# An antibody interface with a PqqD family protein

The starting design is an antibody Fv modelled against a PqqD family protein from Bacillaceae, resting across the target's helices and a neighbouring strand.

Target sequence: MAIKINKHIIFHEEKNESMLINFVDNYMIGLDQVSTLIWKELMKDRDEIEIINYLAEKYQEDKKLLYKDVKEFLNDLEQAGVIKK

Starting design: VH: EVQLVESGGGLVKPGGSLKLSCAASGFTFSSYKMSWVRQTPEKRLEWVAMIGGGIGSTYYPDSVKGRFTISRDNAKNTLYLQMSSLRSEDTAMYYCARLNDGNSFDYWGQGTLVTVSS VL: DIQMTQSPASQSASLGESVTITCLASQTLTTPVAWYQQKPGKSPQLLIYATSNLADGVPSRFSGSGSGTKFSFKISSLQAEDFVSYYCQQNLIPKFTFGGGTKLEIK

Here is the predicted structure of the unmutated complex.
């Protein structure tokens, strides 16, 4: 399913630190290394399954564990109004 | 049994910095979202910061963004709050709290007091 | 930001009575509400999560309900230990907001 990014979100990356800023609601989300990769895939219009497959190959990790972690992160972003599924 | 023990509170001048710690035990720390919640002298409860369990994204309200940083060390079962550019309105009891699957705070520590005063 | 207006701010009641505390959200909530008890000098303790689910070990005289903008918390058959403070909380990430609290006092 297509995931839409809220147009009010600014992505900022500096010195391997990255963050999302909502300039209308004035909140900040810090991204760790894994969540930064997920965000970059979202900016490429990748869906949840494509992101899980990417991370599983990149980290040689179990897709079931990644599914749980990625789903939880994306649900949190949706509740925050950052994305819409 | 779940235990959360905060430390690092104290008296600090405006503009100062302070780092809080929360030692966790009795559960798989790395699996849980963790949060800091503060209670003001007026007894208002205010959420301060949250960090993810599996993916360590961090979340801040406008009142502390850019000034506070939540972090965790899963090897040490410890949650941190780095506070900078402290203001008098940051004076509060700071609680470490765990989130359940419904994003409610199911366990709280005893709190550590931060006083920001000239 | 979602404001949670909790009422009443204080309430007197007698042992064995029932009381209802309400929280009104400033907009329709799509996520549930939690309720906390705080005894003097102690940290808050979760009583109700997901609007109506009792946390472990919480007596059945506590209950919660509601949807949309209005959420209610009820204590049936008040016991002496229930005369403390209560807070509601909406849990929409990332801006958890709490009600202003209700202090319950014995009449």
């Amino acid at each position: 399913m297509a995931i839409k990014i809220n147009k009010h979100i600014i992505f900022h990356e500096e010195k391997n630190e990255s963050m999302l800023i909502n300039f209308v609601d004035n909140y900040m989300i810090g991204l760790d290394q894994v969540s930064t990769l997920i965000w970059k895939e979202l900016m490429k219009d990748r869906d949840e399954i494509e992101i899980i497959n990417y991370l599983a190959e990149k980290y040689q990790e179990d897709k079931k564990l990644l599914y749980k972690d990625v789903k939880e992160f994306l649900n949190d972003l949706e509740q925050a109004g950052v994305i819409k599924k | 049994e779940v235990q959360l023990v905060e430390s690092g509170g104290g008296l600090v001048k405006p503009g100062g910095s302070l780092k809080l710690s929360c030692a966790a035990s009795g559960f798989t720390f790395s699996s849980y979202k963790m949060s800091w919640v503060r209670q003001t002298p007026e007894k208002r409860l205010e959420w301060v910061a949250m960090i993810g369990g599996g993916i360590g994204s961090t979340y801040y309200p406008d009142s502390v963004k850019g000034r506070f940083t939540i972090s965790r060390d899963n090897a040490k079962n410890t949650l941190y709050l780095q506070m900078s550019s402290l203001r008098s309105e940051d004076t509060a009891m700071y609680y470490c709290a765990r989130l359940n699957d419904g994003n409610s705070f199911d366990y709280w520590g005893q709190g550590t007091l931060v006083t920001v005063s000239s | 930001d979602i404001q949670m207006t909790q009422s009443p701010a204080s309430q007197s009641a007698s042992l064995g009575e029932s009381v209802t505390i309400t929280c009104l959200a400033s907009q329709t909530l799509t996520t549930p509400v939690a309720w906390y008890q705080q005894k003097p000098g102690k940290s808050p303790q979760l009583l109700i999560y997901a609007t109506s689910n009792l946390a472990d070990g919480v007596p059945s005289r506590f209950s919660g309900s509601g949807s949309g903008t209005k959420f209610s918390f009820k204590i049936s058959s008040l016991q002496a230990e229930d005369f403390v403070s209560y807070y509601c909380q909406q849990n929409l990430i990332p801006k958890f907001t709490f009600g202003g609290g209700t202090k319950l006092e014995i009449k």

Every structure and binding effect here, however plausible, is computed rather than measured. Antibody residues are marked heavy or light and numbered sequentially along each chain.

In CDR-H2, heavy Ile55 and Ser57 lie against the target's helices, while heavy Thr58 and the nearby Tyr60 pair backbones with target Gly30 and Met28. Heavy Lys33 in CDR-H1 forms a salt bridge with target Asp76, and CDR-L3 reaches from target Tyr27 to Ala80. Each mutant is built on and compared with the reference, the best design so far.

## CDR-L3 and the CDR-H2 tip

Problem: Light Lys95 rests on target Tyr27 and hydrogen-bonds to the backbone of target Asp25. What does light Lys95Ile do?

Solution: It is expected to reduce affinity, so lysine stays. Isoleucine only grazes target Tyr27, and its side chain cannot donate a hydrogen bond, which probably accounts for the loss.

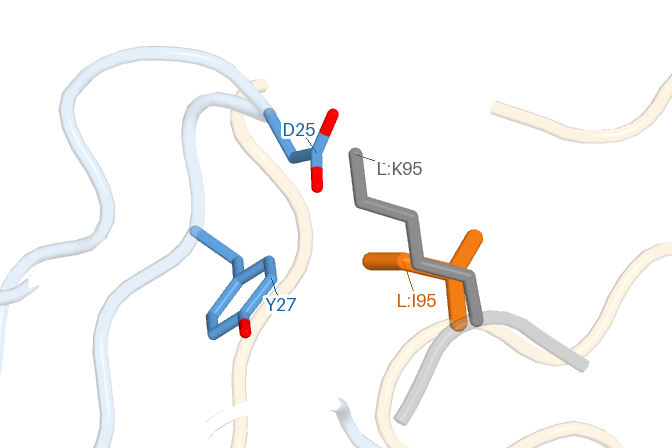
Light Lys95Ile is shown with the old side chain gray, the new one orange, and target Asp25 and Tyr27 blue. Each close-up shows one of several predicted models, with close polar atoms joined by dashes; the text follows the consensus of the predictions, so the two can differ.

Problem: Heavy Ile55 nestles among target Val34, Ser35, Asp69, Val70 and Phe73. How does heavy Ile55Tyr fare?

Solution: The mutant is predicted to bind far more weakly and is dropped. It cannot be placed reliably on the target, perhaps because this largely nonpolar pocket is too tight for a ring.

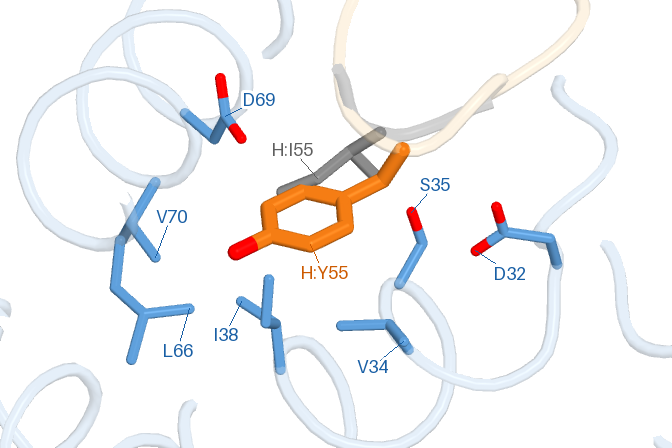
Heavy Ile55Tyr is shown with target Val34, Ser35, Asp69 and Val70.

Problem: The backbone of heavy Gly56 hydrogen-bonds to target Asp32. What follows from heavy Gly56Asn?

Solution: The mutation is predicted to be beneficial and enters the reference. Asparagine makes the same backbone bond, so the contacts do not explain the gain.

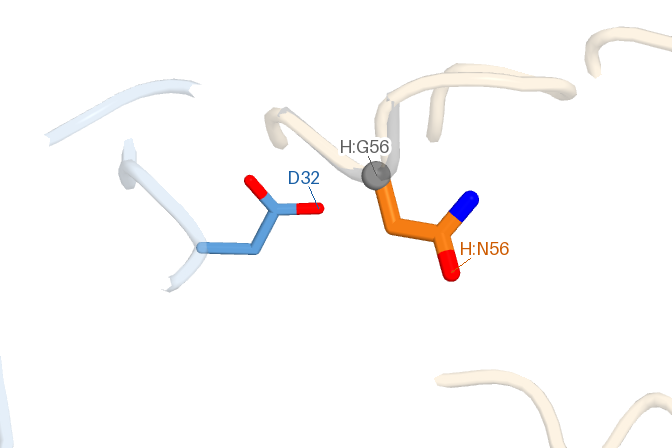
Heavy Gly56Asn appears beside target Asp32.

## The target's strand and the helix bearing Asp76

Problem: Heavy Gly54 grazes target Asp69 and Glu72, and heavy Tyr59 rests on target Ile29. Light Leu92 and Ile93 touch target Gln79, the latter also meeting target Asp76 and pairing backbones with target Ala80. What happens with heavy Gly54Tyr and Tyr59His plus light Leu92Ile and Ile93Asn?

Solution: The predicted effect is strongly negative, and none is kept. No dependable bound arrangement emerges, and the blame cannot be assigned to any one mutation.

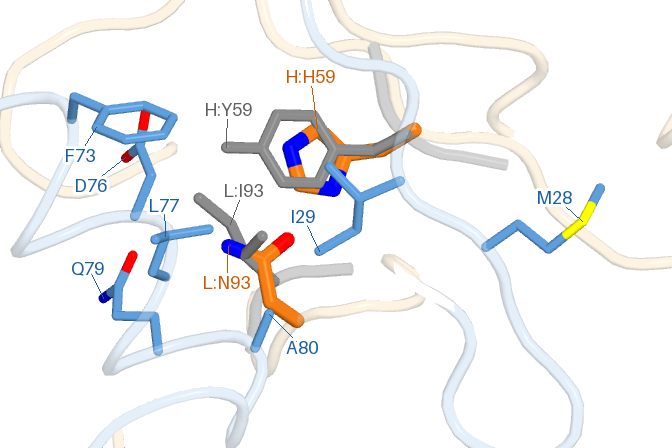
Light Ile93Asn and heavy Tyr59His are shown with target Ile29, Asp76, Gln79 and Ala80.

Problem: Heavy Ile55 occupies its pocket, heavy Thr58 bonds to target Gly30, heavy Tyr59 meets target Ile29, and light Ile93 contacts target Asp76, Gln79 and Ala80. What comes of heavy Ile55Gln, Thr58Pro and Tyr59His with light Ile93Thr?

Solution: This set is predicted to diminish binding greatly and is discarded. Its placement is uncertain. Proline lacks both a backbone NH and threonine's hydroxyl, so it may disrupt the strand pairing, though its effect is not isolated.

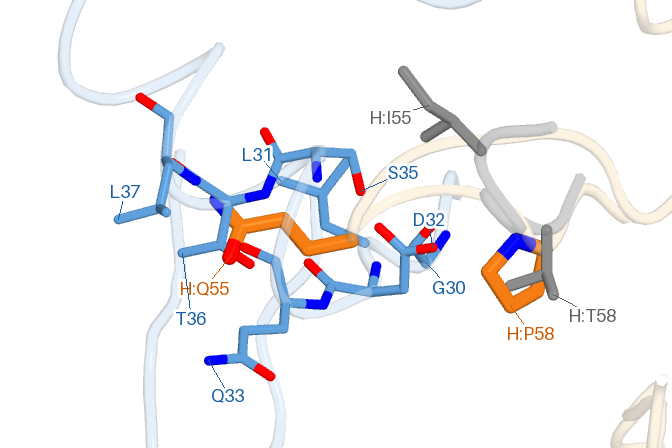
Heavy Ile55Gln and Thr58Pro are overlaid on the reference pose near target Gly30, Asp32 and Ser35.

Problem: Heavy Lys33 meets target Glu72 and Asp76, and heavy Ile55 sits in its pocket. Light Leu92 touches target Gln79, and light Pro94 touches target Tyr27 and Ala80. How do heavy Lys33Tyr and Ile55Asn fare with light Leu92Lys and Pro94Ile?

Solution: They are expected to reduce affinity sharply, so the reference stands. The new contacts are unresolved. Removing a charge partner and making the pocket residue polar are both plausible causes.

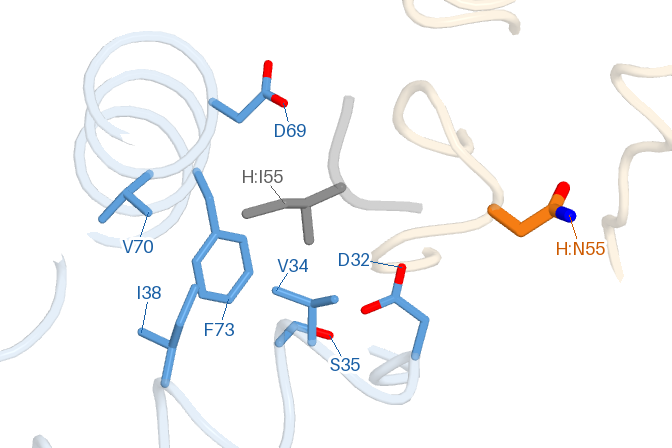
Heavy Ile55Asn is overlaid on the reference pose among target Val34, Ser35, Val70 and Phe73.

Problem: Heavy Tyr59 lies against target Ile29. What does heavy Tyr59Val do alone?

Solution: It is predicted to be highly deleterious and is not kept. Valine still touches target Ile29, while light Lys95 loses its packing against target Tyr27 and light Ile93 gains packing against target Ala80. A short branched side chain may cover this nonpolar surface less well than tyrosine's ring.

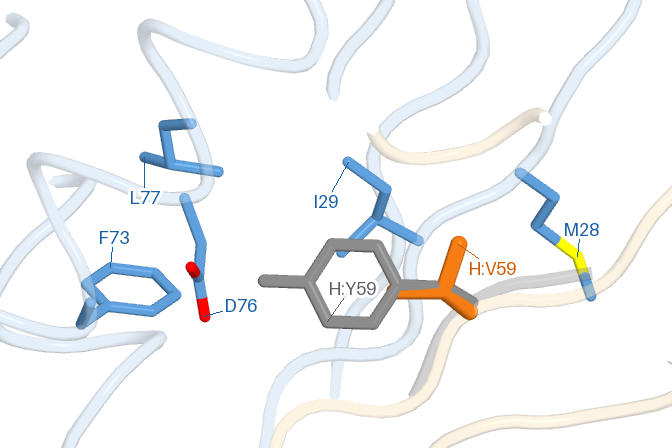
Heavy Tyr59Val is shown with target Ile29, Phe73 and Leu77.

Problem: Heavy Lys33 pairs with target Asp76. Light Thr31 touches target Gln79, which light Asn91 just brushes, and light Pro94 meets target Tyr27 and Ala80. What results from heavy Lys33His with light Thr31Leu, Asn91Ser and Pro94Ile?

Solution: Much weaker binding is predicted, and the mutant is set aside. It has no well-defined position on the target. Histidine, shorter and mostly uncharged, probably replaces lysine poorly, but the light mutations may contribute too.

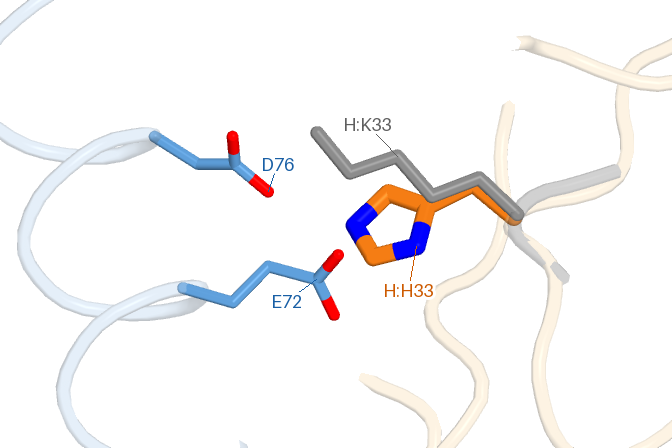
Heavy Lys33His is overlaid on the reference pose beside target Glu72 and Asp76.

Problem: Heavy Lys33 runs along target Glu72 and forms a salt bridge with target Asp76. What is the effect of heavy Lys33Asn alone?

Solution: The predicted effect is strongly negative, so lysine remains. The complex cannot be modelled with confidence. This single change suggests that the acidic patch needs a long, positively charged partner.

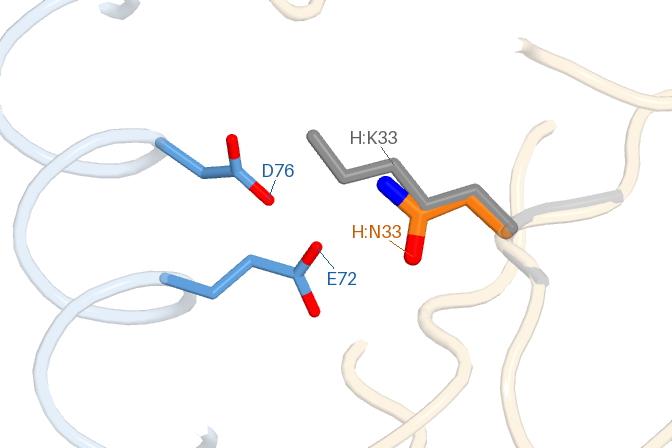
Heavy Lys33Asn is overlaid on the reference pose beside target Glu72 and Asp76.

## CDR-H2 around target Phe73 and Ile29

Problem: In the reference, heavy Ile55 contacts target Val34, Ser35, Asp69 and Phe73. What does heavy Ile55Trp do?

Solution: Tryptophan is expected to reduce affinity greatly and is rejected. As with tyrosine, the binding geometry is uncertain. Both results suggest that shape limits this pocket, so extra hydrophobic bulk does not help.

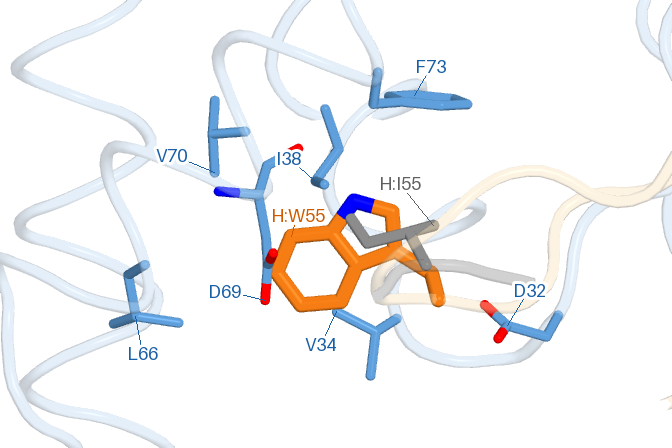
Heavy Ile55Trp appears among target Val34, Ile38, Val70 and Phe73.

Problem: Heavy Tyr59 covers target Ile29. How does heavy Tyr59Ile compare?

Solution: This mutant is predicted to bind much more weakly, and tyrosine stays. No trustworthy contacts emerge. Taken with valine, the result implies that nonpolar character alone cannot replace the broad ring.

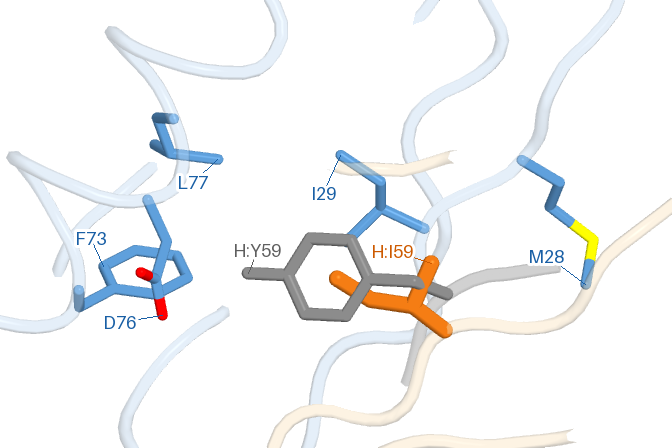
Heavy Tyr59Ile is shown with target Met28, Ile29 and Phe73.

Problem: Heavy Tyr59Gly removes the side chain that meets target Ile29. What follows?

Solution: It is predicted to diminish binding severely and is not adopted. The antibody's position is again unsettled. Lost packing and a looser backbone beside the strand pairing are likely reasons.

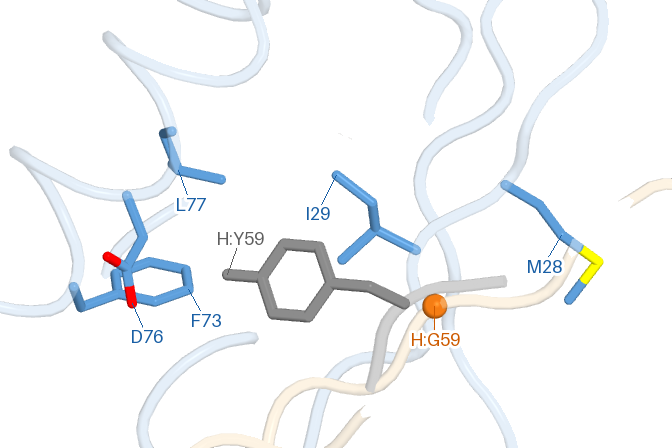
Heavy Tyr59Gly is shown with target Met28, Ile29 and Phe73.

Problem: Heavy Ser57 sits against target Phe73. What does heavy Ser57Ala do?

Solution: It is expected to enhance affinity and joins heavy Asn56 in the reference. Alanine keeps the contact, and heavy Ile55 regains its packing against target Val70. A small nonpolar side chain probably suits the phenyl ring better than a hydroxyl, which is costly to bury without a partner.

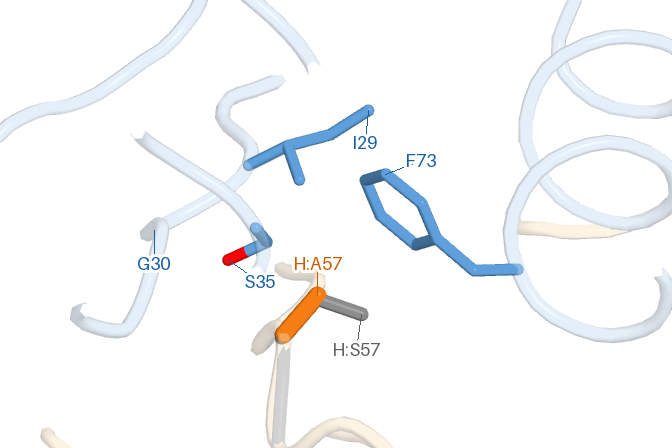
Heavy Ser57Ala appears with target Ile29, Gly30, Ser35 and Phe73.

## CDR-H2 and CDR-L3 with the surrounding loops

Problem: Heavy Ala57 touches target Phe73 and light Leu92 touches target Gln79, while heavy Phe29 and Asp106 make no lasting target contact. What happens with heavy Phe29Val, Ala57Ser and Asp106Gly plus light Leu92Gly?

Solution: The combination is predicted to be strongly deleterious and is dropped. Heavy Ser57 still meets target Phe73, but light Gly92 hardly reaches target Gln79. Heavy Ile55 loses target Val34, although heavy Lys33 adds a salt bridge to target Glu72. Reduced packing may contribute, as may altered loop support from heavy Val29 and Gly106, which stay off the target.

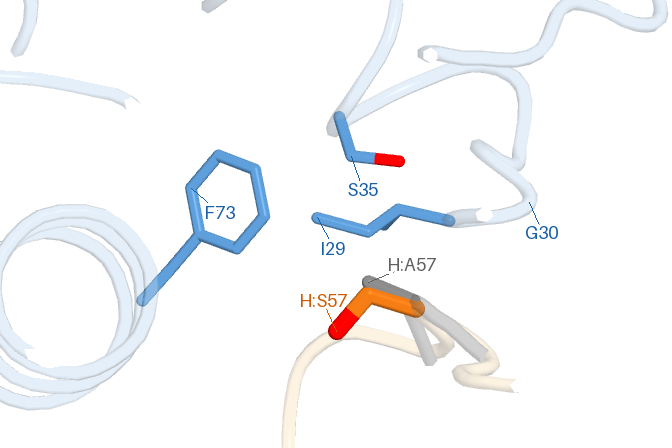
Heavy Ala57Ser appears with target Ile29, Gly30, Ser35 and Phe73.

Problem: Heavy Asn56 bonds to target Asp32, heavy Ala57 meets target Phe73, light Asn91 brushes target Gln79, and heavy Leu99 has no persistent target contact. What do heavy Asn56Gly, Ala57Ser and Leu99Asn do with light Asn91Val?

Solution: The predicted effect is negative, and the reference is unchanged. The mutated positions keep their contacts, but light Ile93 trades its backbone bond with target Ala80 for packing. Undoing both earlier gains plausibly explains the decline.

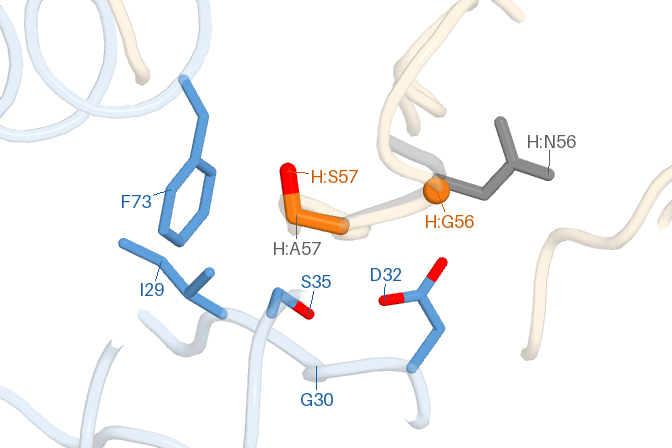
Heavy Ala57Ser and Asn56Gly are shown with target Asp32, Ser35 and Phe73.

Problem: Light Ile93 leans on target Asp76 and pairs backbones with target Ala80. How does light Ile93Glu fare?

Solution: It is predicted to bind far more weakly, so this mutant is passed over. Glutamate only skims target Gln79 and Ala80, and light Leu92 loses target Gln79. At target Asn26, heavy Asp62 loses contact while heavy Lys65 gains a bond to the backbone. The lost backbone pairing and repulsion from target Asp76 may be responsible in this setting.

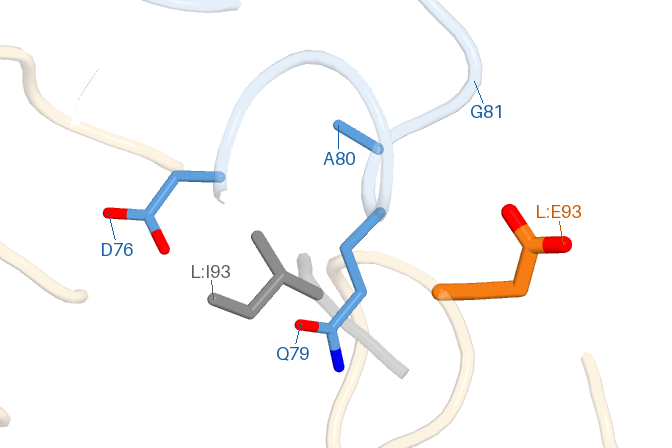
Light Ile93Glu is shown with target Asp76, Gln79 and Ala80.

Problem: Heavy Lys33 pairs with target Asp76, heavy Ile55 fills its pocket, heavy Ala57 meets target Phe73, and heavy Thr58 bonds to target Gly30. What comes of heavy Lys33His, Ile55Thr, Ala57His and Thr58Val?

Solution: Together they are expected to reduce affinity steeply, and none is retained. The model settles on no reliable complex. Lost charge, an underfilled pocket, crowding and a missing hydroxyl could each play a part.

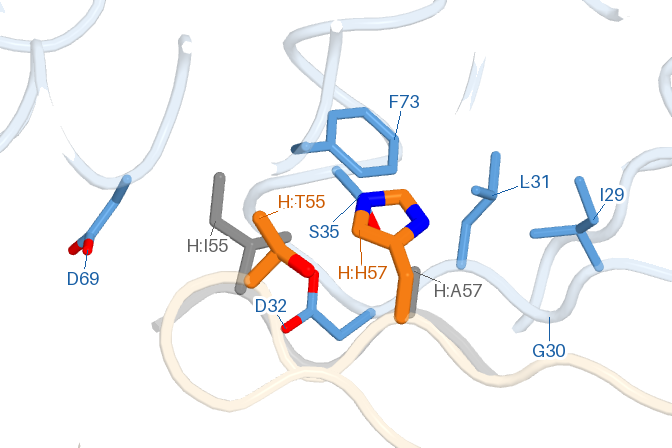
Heavy Ile55Thr and Ala57His are overlaid on the reference pose near target Gly30, Ser35, Asp69 and Phe73.

Problem: Heavy Asn56 bonds to target Asp32. Light Leu92 touches target Gln79, light Ile93 meets target Asp76 and Ala80, and light Pro94 rests on target Tyr27 and Ala80. What results from heavy Asn56Lys with light Leu92Tyr, Ile93Glu and Pro94Ile?

Solution: The set is predicted to boost binding, and all four mutations enter the reference. Heavy Lys56 keeps the backbone bond and now also lies against target Asp32, where opposite charges may help. Light Ile94 settles against target Gln79 and Ala80, light Glu93 only brushes them, and light Tyr92 makes no stable contact.

Heavy Ser31, heavy Lys65 and light Asn91 gain hydrogen bonds to target Lys68, Asn26 and Gln79, respectively. Heavy Tyr60 loses its pairing and packing with target Met28, and heavy Asp62 leaves target Asn26. Since light Ile93Glu alone is predicted to be deleterious, its companions probably offset or accommodate it, but none can be credited individually.

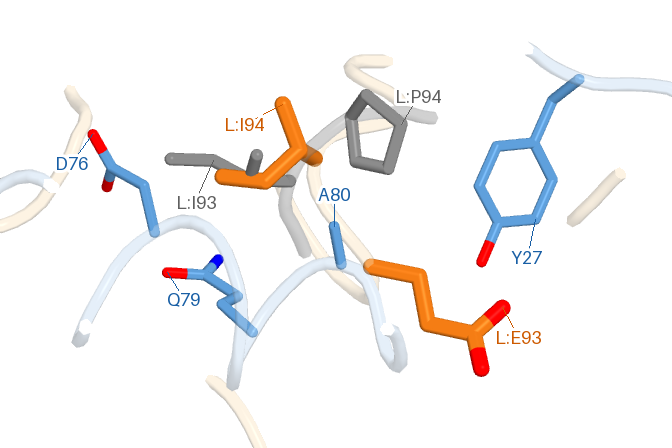
Light Pro94Ile and Ile93Glu are shown with target Tyr27, Asp76, Gln79 and Ala80.

## The whole interface

The best design carries heavy Gly56Lys and Ser57Ala with light Leu92Tyr, Ile93Glu and Pro94Ile. It is predicted to bind far more tightly than the start, through a confidently modelled interface.

Final design: VH: EVQLVESGGGLVKPGGSLKLSCAASGFTFSSYKMSWVRQTPEKRLEWVAMIGGGIKATYYPDSVKGRFTISRDNAKNTLYLQMSSLRSEDTAMYYCARLNDGNSFDYWGQGTLVTVSS VL: DIQMTQSPASQSASLGESVTITCLASQTLTTPVAWYQQKPGKSPQLLIYATSNLADGVPSRFSGSGSGTKFSFKISSLQAEDFVSYYCQQNYEIKFTFGGGTKLEIK

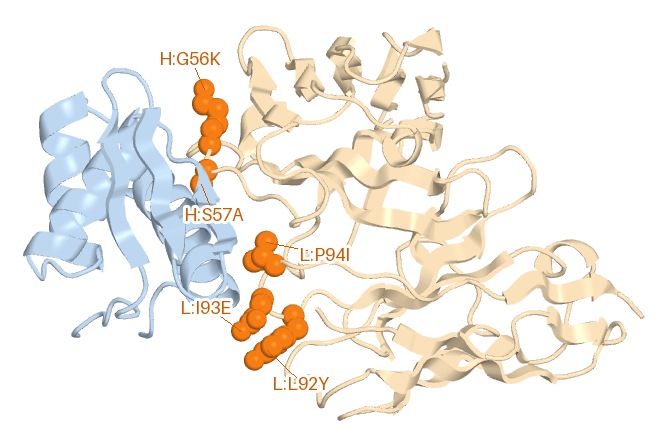
The final complex shows the target in pale blue and the binder in pale orange, with side chains that differ from the start as orange spheres.

The predictions favor an interface carried mainly by the heavy chain: a long positive side chain at heavy 33 for target Asp76, a compact branched isoleucine at heavy 55 for the pocket between the helices, and tyrosine at heavy 59 over target Ile29. They prefer a small nonpolar alanine at heavy 57 against target Phe73. Heavy Thr58 maintains the pairing with target Gly30, though it is never changed alone. At heavy 56, beside target Asp32, asparagine is favored over glycine. Lysine there is supported only together with the remodelled CDR-L3, where light Ile94 covers target Gln79 and Ala80.

The predictions argue against large aromatics at heavy 55, shorter neutral residues at heavy 33, and valine, isoleucine or glycine at heavy 59. On the light chain, they disfavor Lys95Ile, as well as Ile93Glu made on its own.